# Designing a Binder for Proteasome Assembly Chaperone 3: A Worked Example

The target is proteasome assembly chaperone 3 from Bilateria, a protein that helps the proteasome assemble. The sequence may cover only one of its domains.

Target sequence: MMEVQSTYPITKKGAVLLDGKHVDVALTTFEDRFLLVITQYQKFGTLVHVTRDNLPLDKREEIYSTRVLLGNDEPVTHVFARNIAKHVLKTHSKPLLLSIALEDYTPQVMKGIEKVIQDYLI

The binder is a minibinder of 70 residues, mostly two helices joined by a loop.

Starting design: MRRKLSPEEKKRRKERLKRLHKRLNEWLPYYLNSDGPPPPGMSREEYKEYRAKYGPVLYEVFELVERIYQ

Here is the predicted structure of the unmutated complex.
């Protein structure tokens, strides 16, 4: 007898040095959602819940709803979360739970992290 | 039939989320190093059991998130 086992959760990890600071990035795919952890100090940080909303059939635009559950609720947090979601949720409507523990949200840091996600985690 | 959460219910679940968040921080180093060797003084079997104790915490966080944003 052969049983089919779920292969979830599946974790993919990357790391990058940005402005002399080590950043770890880990994406875990569950059957029904994603967890993405971005951390400079091996800590869970600001928690953001992200969902992808579908538009009517003849539109190609994706809308990402972001809500800060705990931590820093600033406009830049939402911008970063949406930019990440564009990569992670491109082919899936699963919710994303995002944990961000970063000292600074400079454009260079955010773009560097997005690149790691694109190149190594998706 | 599911009804929307009251403000008191949302506050209580947010407080639980904060406690789970703190517990997740104990788990995080092992999560980030899941493919690496166990910490010194811990067998591979002990490490597997330790990680299993904190794995379900993530599902509790997901459940709370779902209930907040149903």
């Amino acid at each position: 007898m052969m049983e089919v086992q779920s292969t979830y959760p599946i974790t993919k990890k990357g790391a990058v040095l940005l402005d002399g600071k080590h950043v770890d990035v880990a994406l875990t795919t569950f059957e029904d959602r994603f967890l993405l952890v971005i951390t400079q100090y091996q800590k869970f940080g600001t928690l953001v819940h992200v969902t992808r909303d579908n538009l009517p059939l003849d539109k190609r635009e994706e809308i990402y709803s972001t809500r800060v559950l705990l931590g820093n609720d600033e406009p830049v947090t939402h911008v970063f979360a949406r930019n990440i979601a564009k990569h992670v949720l491109k082919t899936h409507s699963k919710p994303l739970l995002l944990s961000i523990a970063l000292e600074d949200y400079t454009p260079q840091v955010m773009k560097g992290i997005e690149k790691v996600i694109q190149d190594y985690l998706i | 039939m599911r009804r929307k959460l009251s403000p008191e219910e949302k506050k209580r679940r947010k407080e639980r989320l904060k406690r789970l968040h703190k517990r997740l921080n104990e788990w995080l180093p092992y999560y980030l190093n899941s493919d690496g060797p166990p910490p010194p003084g811990m067998s591979r079997e002990e490490y597997k059991e330790y990680r299993a104790k904190y794995g379900p915490v993530l599902y509790e966080v997901f459940e709370l998130v779902e209930r907040i944003y149903q």

The structures and outcomes below were computed, not measured: each edit's effect was inferred from how a structure prediction model rated the interface. Whether any of these designs really binds is unknown.

In the starting model, both helices lay across the target's strands. Helix 1 set binder Leu17 against the target's Leu47, Leu69 and Leu70, while binder His21, Leu24, Asn25 and Leu28 gathered around the target's Phe44. Binder Tyr31 reached Thr28, and binder Asp35, in the loop, paired with the target's Lys13. On helix 2, binder Leu58, Tyr59 and Phe62 covered the target's Phe30, and binder Val65 and Tyr69 sat near its far end. Each round changed the best design so far, and an edit was kept only if the prediction improved.

## Round 1: Y69V

Binder Tyr69, near the end of helix 2, lay against the target's Arg67 and Leu69. The edit replaced its large aromatic ring with a small, greasy side chain. With Y69V, the binder was predicted to bind the target much better, and the edit was kept. Val69 touched the target's His49 instead, and the backbone of neighboring binder Ile68 gained a hydrogen bond to the target's Arg67. Perhaps the smaller side chain let the helix end settle more closely.

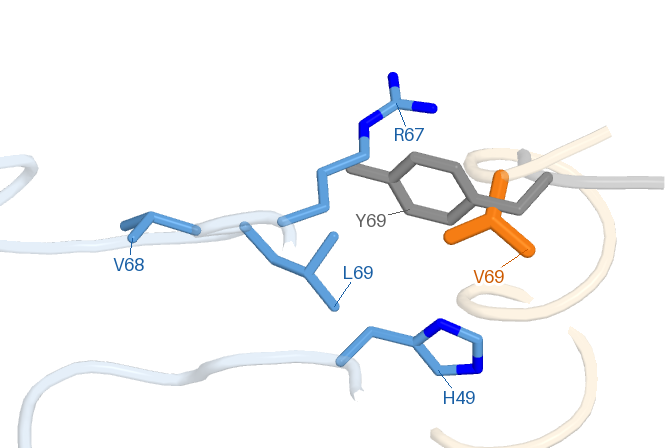
Y69V, with the old side chain in gray, the new one in orange, and the target's His49, Arg67, Val68 and Leu69 in blue. Each close-up shows one of several predicted models, with close polar atoms joined by dashes; the discussion ignores those that don't recur across predictions.

## Round 2: E66M

Binder Glu66, on helix 2, formed a salt bridge with the target's Arg33. The edit put an uncharged, flexible side chain there. Seemingly, the E66M variant's predicted affinity was lower than that of the best design so far, so Glu66 stayed. Met66 came only marginally near the target's Arg33 and His49. The likely reason is the lost charge pairing.

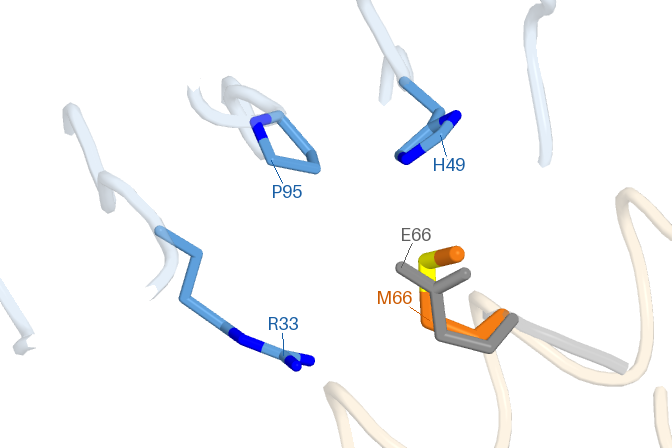
E66M, with the target's Arg33, His49 and Pro95.

## Round 3: F62M/E66D/V69Q

Three helix 2 positions changed together. Binder Phe62 touched the target's Phe30, Arg33 and Leu97; Glu66 held its salt bridge with Arg33; Val69 touched His49. Predicted affinity decreased relative to the best design so far, and all three edits were dropped. Asp66 kept the salt bridge and Gln69 kept His49. Met62 lost Leu97, though its backbone gained a hydrogen bond to Arg33. The lost aromatic ring may have mattered, but the trial cannot separate it from the other changes.

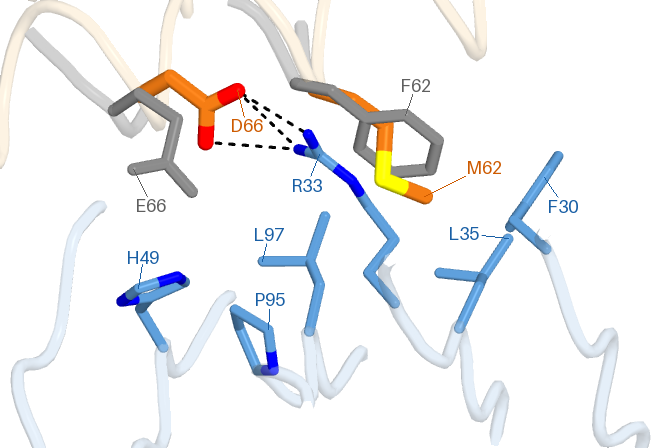
F62M and E66D, with the target's Phe30, Arg33, Leu35, His49, Pro95 and Leu97.

## Round 4: Y31H/L32K

These edits fell at the end of helix 1. Binder Tyr31 lay against the target's Thr11, Ala26, Thr28 and Val37 and hydrogen-bonded to Thr28. Binder Leu32 touched Asp24 and Gln42, and its backbone hydrogen-bonded to Lys13. Y31H/L32K was predicted to weaken binding, and the best design so far stood. His31 had no steady contact with the target. Lys32 kept the backbone bond and Gln42 but lost Asp24, and binder Asp35 lost its salt bridge with the target's Lys13. A smaller ring at 31 and a positive charge near Lys13 both plausibly hurt.

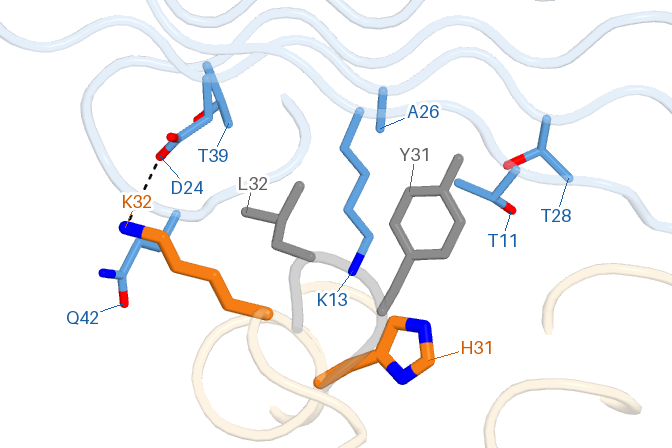
Y31H and L32K, with the target's Thr11, Lys13, Asp24, Ala26, Thr28, Thr39 and Gln42.

## Round 5: H21R/E66D

Binder His21, on helix 1, touched the target's Phe44, Gly45, Leu47 and Leu70, and its side chain hydrogen-bonded to the backbone of Gly45. Binder Glu66 again held the salt bridge with Arg33. With H21R/E66D, the binder was predicted to bind better, and both edits were carried forward. Arg21 kept the bond to Gly45 and most of its neighbors, and Asp66 kept the salt bridge. Because so little changed at the interface, the contacts do not explain the gain, nor which edit earned it.

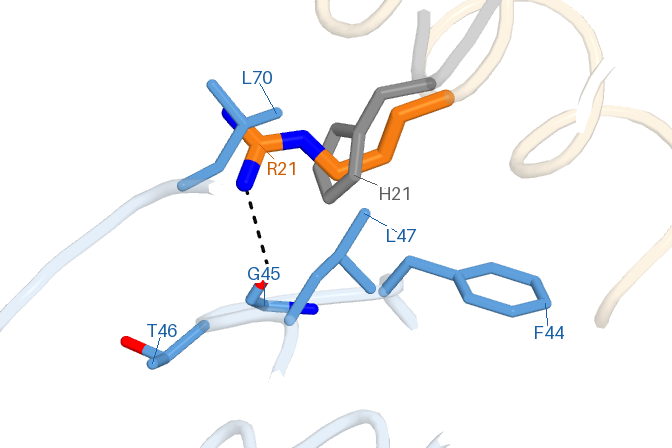
H21R, with the target's Phe44, Gly45, Thr46, Leu47 and Leu70.

## Round 6: L17E/K18E/N33R

Binder Leu17 sat on the target's Leu47, Leu69 and Leu70, and binder Lys18 on Leu70. Binder Asn33, in the loop, was only marginally near Lys13. Compared with the best design so far, the triple variant's predicted affinity was far lower, and it was discarded. Glu17 kept only Leu70, Glu18 had no steady contact, and Arg33 of the binder remained marginal. Placing negative charge against a patch of leucines is the likeliest problem.

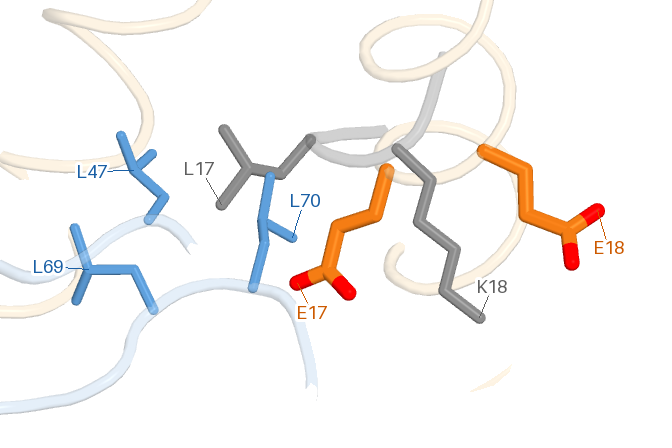
L17E and K18E, with the target's Leu47, Leu69 and Leu70.

## Round 7: R21P/N25D/L58V

Binder Arg21 touched the target's Phe44, Leu47 and Leu70 and bonded to the backbone of Gly45. Binder Asn25 touched Lys43 and bonded to the backbone of Phe44. On helix 2, binder Leu58 touched Phe30 and Leu35. Predicted affinity fell sharply with these edits, and none was kept. The model could not place this variant reliably on the target, so there are no new contacts to interpret. Proline in the middle of a helix tends to disrupt it, which may be much of the reason.

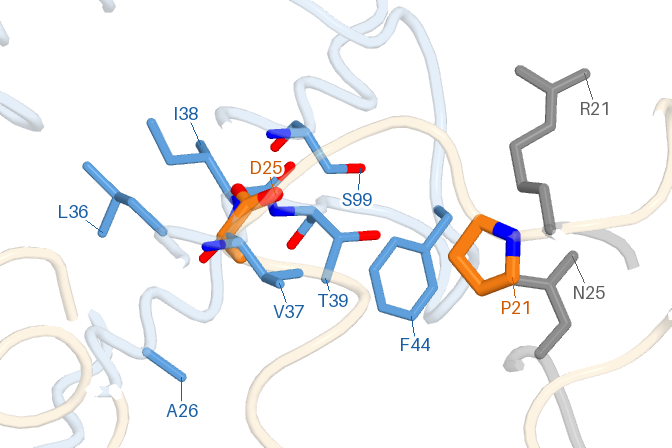
R21P and N25D, with the variant laid onto the earlier design's pose, and the target's Ala26, Leu36, Val37, Ile38, Thr39, Phe44 and Ser99.

## Round 8: L28F

Binder Leu28, on helix 1, touched the target's Gln42, Lys43 and Phe44. The edit offered a larger, aromatic side chain. L28F was predicted to bind the target about equally well, so Leu28 stayed. Phe28 kept all three neighbors and added Val37 and Thr39. Nearby, binder Arg21 lost Leu47 and binder Tyr31 lost Thr11, which may have offset the extra reach.

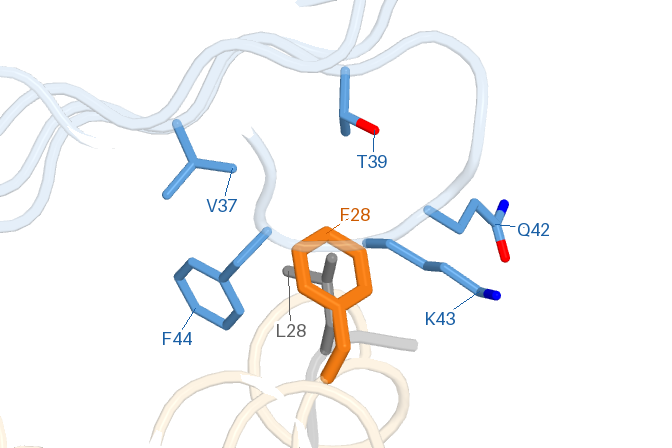
L28F, with the target's Val37, Thr39, Gln42, Lys43 and Phe44.

## Round 9: R51I

Binder Arg51, on helix 2, had no steady contact with the target. The edit exchanged its charge for a greasy side chain. Seemingly, the R51I variant's affinity was the same as that of the best design so far, as far as the model could tell, and Arg51 was retained. Ile51 made no steady contact either, which fits a position with little role at the interface.

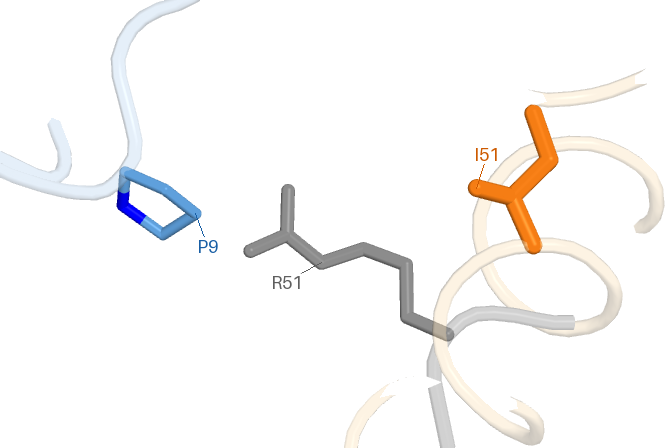
R51I, with the target's Pro9.

## Round 10: I68T

Binder Ile68, near the end of helix 2, hydrogen-bonded through its backbone to the target's Arg67. The edit gave it a smaller, more polar side chain. Predicted affinity decreased against the best design so far, and Ile68 remained. Thr68 kept the backbone bond, but on helix 1 both Leu17 and Arg21 of the binder lost the target's Leu47. The direct contacts do not explain the result; the loss of greasy surface may contribute.

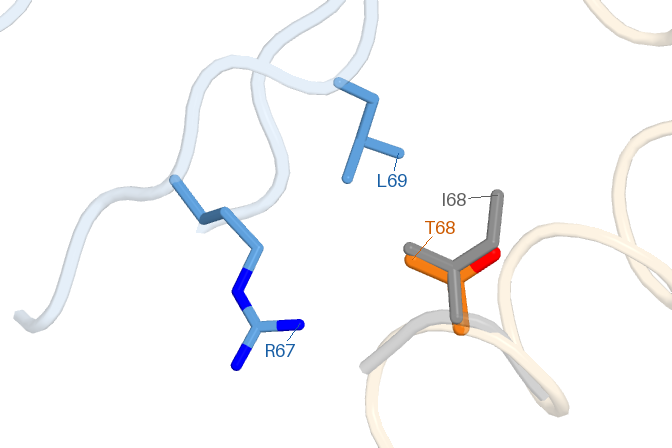
I68T, with the target's Arg67 and Leu69.

## Round 11: S34M/G55L/I68L

Binder Ser34, in the loop, hydrogen-bonded through its backbone to the target's Lys13. Binder Gly55, on helix 2, had no steady contact, and Ile68 held its backbone bond to Arg67. S34M/G55L/I68L was predicted to improve binding, and all three edits were carried forward. Met34 touched Thr11 and Lys13, Leu55 reached Pro9, and Leu68 kept the backbone bond. New greasy contacts at 34 and 55 are a plausible source of the gain, though the edits were not tested apart.

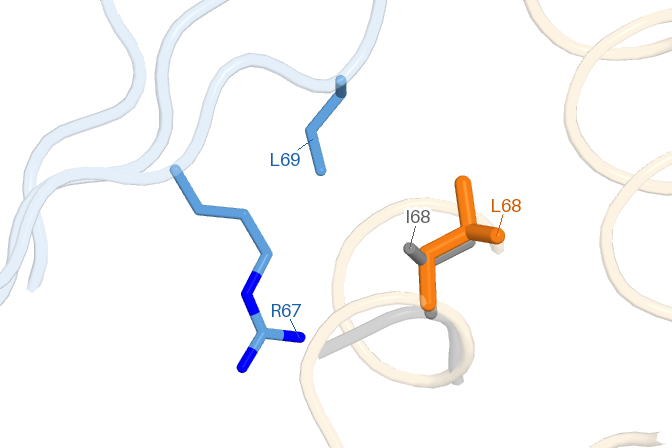
I68L, with the target's Arg67 and Leu69.

## Round 12: Y31V/Y59I/F62D

All three edits removed aromatic rings from the binder. Tyr31 touched the target's Thr11 and Ala26 and hydrogen-bonded to Thr28; Tyr59 touched Phe30; Phe62 touched Phe30, Arg33 and Leu97. With these edits, the binder was predicted to bind much worse, and the best design so far was unchanged. Val31 kept only Thr11, and Ile59 had no steady contact. Asp62 gained a salt bridge with Arg33 but lay close to the target's Asp32, a like charge. One new salt bridge probably could not repay the lost aromatic surface.

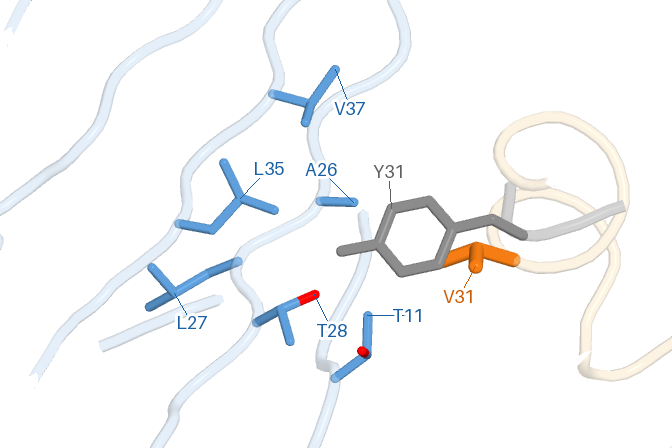
Y31V, with the target's Thr11, Ala26, Leu27, Thr28, Leu35 and Val37.

## Round 13: W27Y/Y50G/P56K

Binder Trp27, on helix 1, and Tyr50 and Pro56, on helix 2, all lacked steady contact with the target in the current model. Seemingly, this variant's predicted affinity was higher than that of the best design so far, and the three edits were kept. None of the new residues touched the target steadily. Elsewhere, binder Leu32 gained Lys13 and Ala26, while binder Arg21 lost Leu47. The contacts do not account clearly for the improvement.

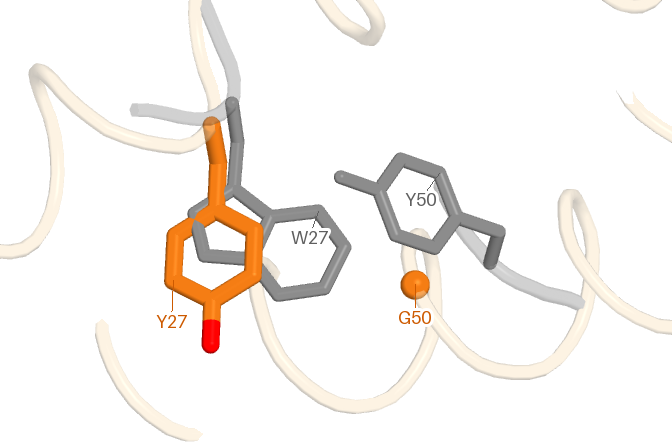
W27Y and Y50G, with no target residue close enough to be drawn.

## Round 14: L24F/L32V/V61L

Binder Leu24 touched the target's Phe44. Binder Leu32 lay among Lys13, Asp24, Ala26 and Val37, and binder Val61, on helix 2, was marginally near Leu97. Predicted affinity decreased greatly, and the edits were dropped. Phe24 kept Phe44, and Leu61 now touched it too, but Val32 retained only a marginal approach to Lys13. The shorter side chain at 32 probably left a gap, though its share of the loss is unknown.

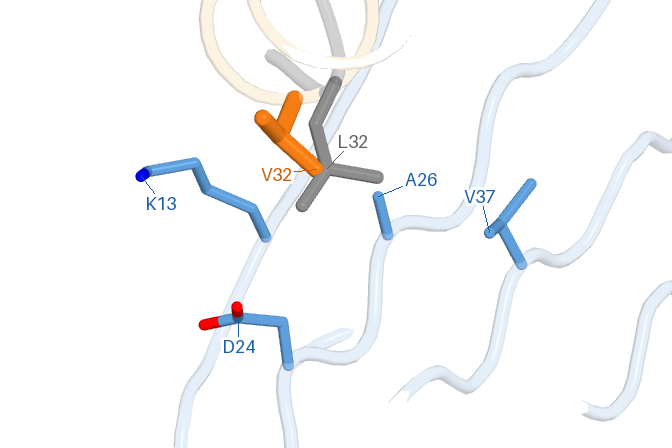
L32V, with the target's Lys13, Asp24, Ala26 and Val37.

## Round 15: L17M/D35N/R51L

Binder Leu17 touched the target's Leu47 and Leu70, binder Asp35 hydrogen-bonded to the backbone of Thr11, and binder Arg51 was marginally near Pro9. The combination was predicted to bind worse and was not kept. Met17 held both leucines. Asn35 kept its bond and added one to the backbone of Pro9, while Leu51 touched Tyr8. These contacts look no poorer than before, so they do not explain the decline.

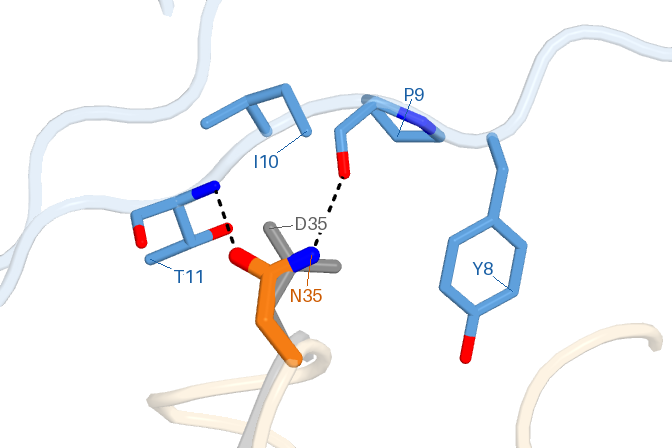
D35N, with the target's Tyr8, Pro9, Ile10 and Thr11.

## Round 16: Y54E/D66L/L68R

All three edits were on helix 2. Binder Tyr54 touched the target's Phe44, Asp66 held the salt bridge with Arg33, and Leu68 held its backbone bond to Arg67. Seemingly, the variant's predicted affinity was far lower, and the best design so far stood. Glu54 and Arg68 of the binder had no steady contact, and Leu66 touched Pro95 instead of pairing with Arg33. Losing the salt bridge likely contributed, alongside the other two changes.

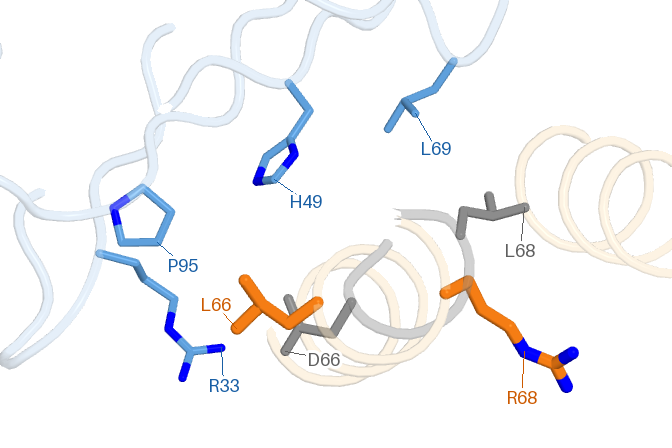
D66L and L68R, with the target's Arg33, His49, Leu69 and Pro95.

## Round 17: L55I

Binder Leu55, on helix 2, touched the target's Pro9 and Phe30. The edit kept the size and greasiness but changed the branching. L55I was predicted to leave binding about the same, and Leu55 stayed. Ile55 kept Pro9 and lost Phe30. The similar chemistry of the two side chains may explain the small effect.

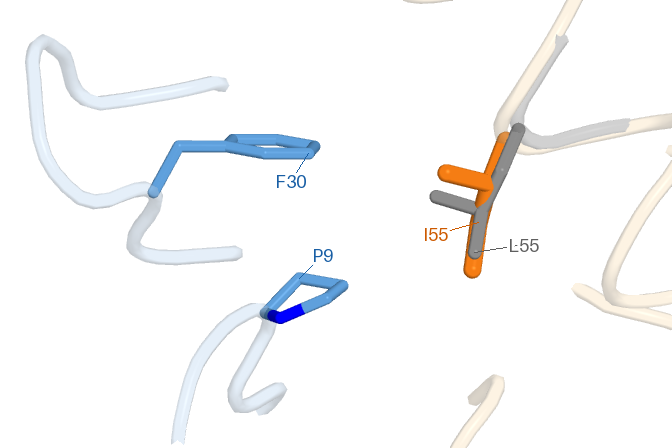
L55I, with the target's Pro9 and Phe30.

## Round 18: P29K

Binder Pro29, on helix 1, touched the target's Gln42. The edit introduced a long, positively charged side chain. Predicted affinity was maintained, so Pro29 was retained. Lys29 was only marginally near Gln42, suggesting that this contact contributes little.

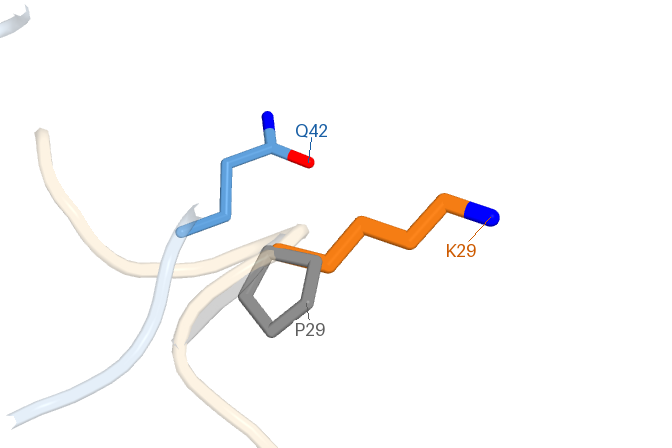
P29K, with the target's Gln42.

## The Overall Best Design

The overall best was the design that emerged from round 13. It combines Y69V, H21R/E66D, S34M/G55L/I68L and W27Y/Y50G/P56K, and is predicted to bind far better than the starting design.

Final design: MRRKLSPEEKKRRKERLKRLRKRLNEYLPYYLNMDGPPPPGMSREEYKEGRAKYLKVLYEVFELVDRLVQ

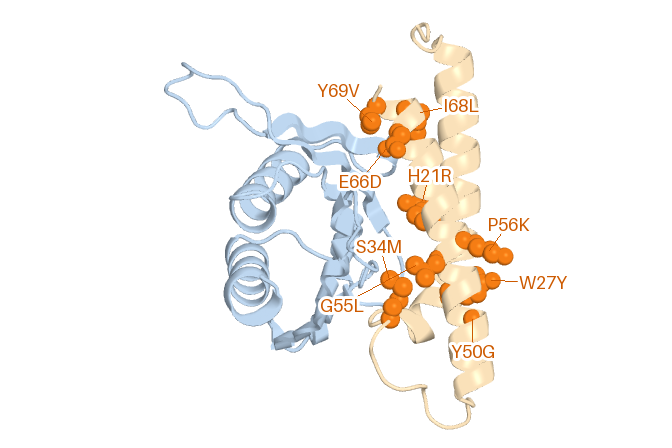
The whole final complex, with the target in pale blue, the binder in pale orange, and the side chains that differ from the start as orange spheres.

## What This Target Wants from a Binder

The predictions favor a greasy helix 1 face against the target's Leu47, Leu69, Leu70 and Phe44. Leucine serves well at binder positions 17, 24 and 28, and 28 also tolerates phenylalanine. Negative charge at 17 and 18 is best avoided, although those edits were tested only together. Arginine suits position 21, where it bonds to the backbone of the target's Gly45; proline there is a poor bet.

At the end of helix 1, tyrosine at 31 and leucine at 32 look valuable. Every replacement tried at either position came out worse, but always with other edits. Methionine at 34 and leucine or isoleucine at 55 add greasy contact nearby.

On helix 2, position 66 needs a negative charge to pair with the target's Arg33. Methionine alone weakened the prediction, while both glutamate and aspartate kept the salt bridge. Aromatic residues at 59 and 62 suit the target's Phe30, again with the doubt that comes from combined edits. Near the helix end, the predictions favor leucine over threonine or arginine at 68, though the arginine was never tested alone, and a small valine over tyrosine at 69.

Not every position carries the interface: 29 and 51 each accepted a single change with little predicted effect. The gain from 27, 50 and 56 remains unexplained, a reminder that contacts alone do not tell the whole story.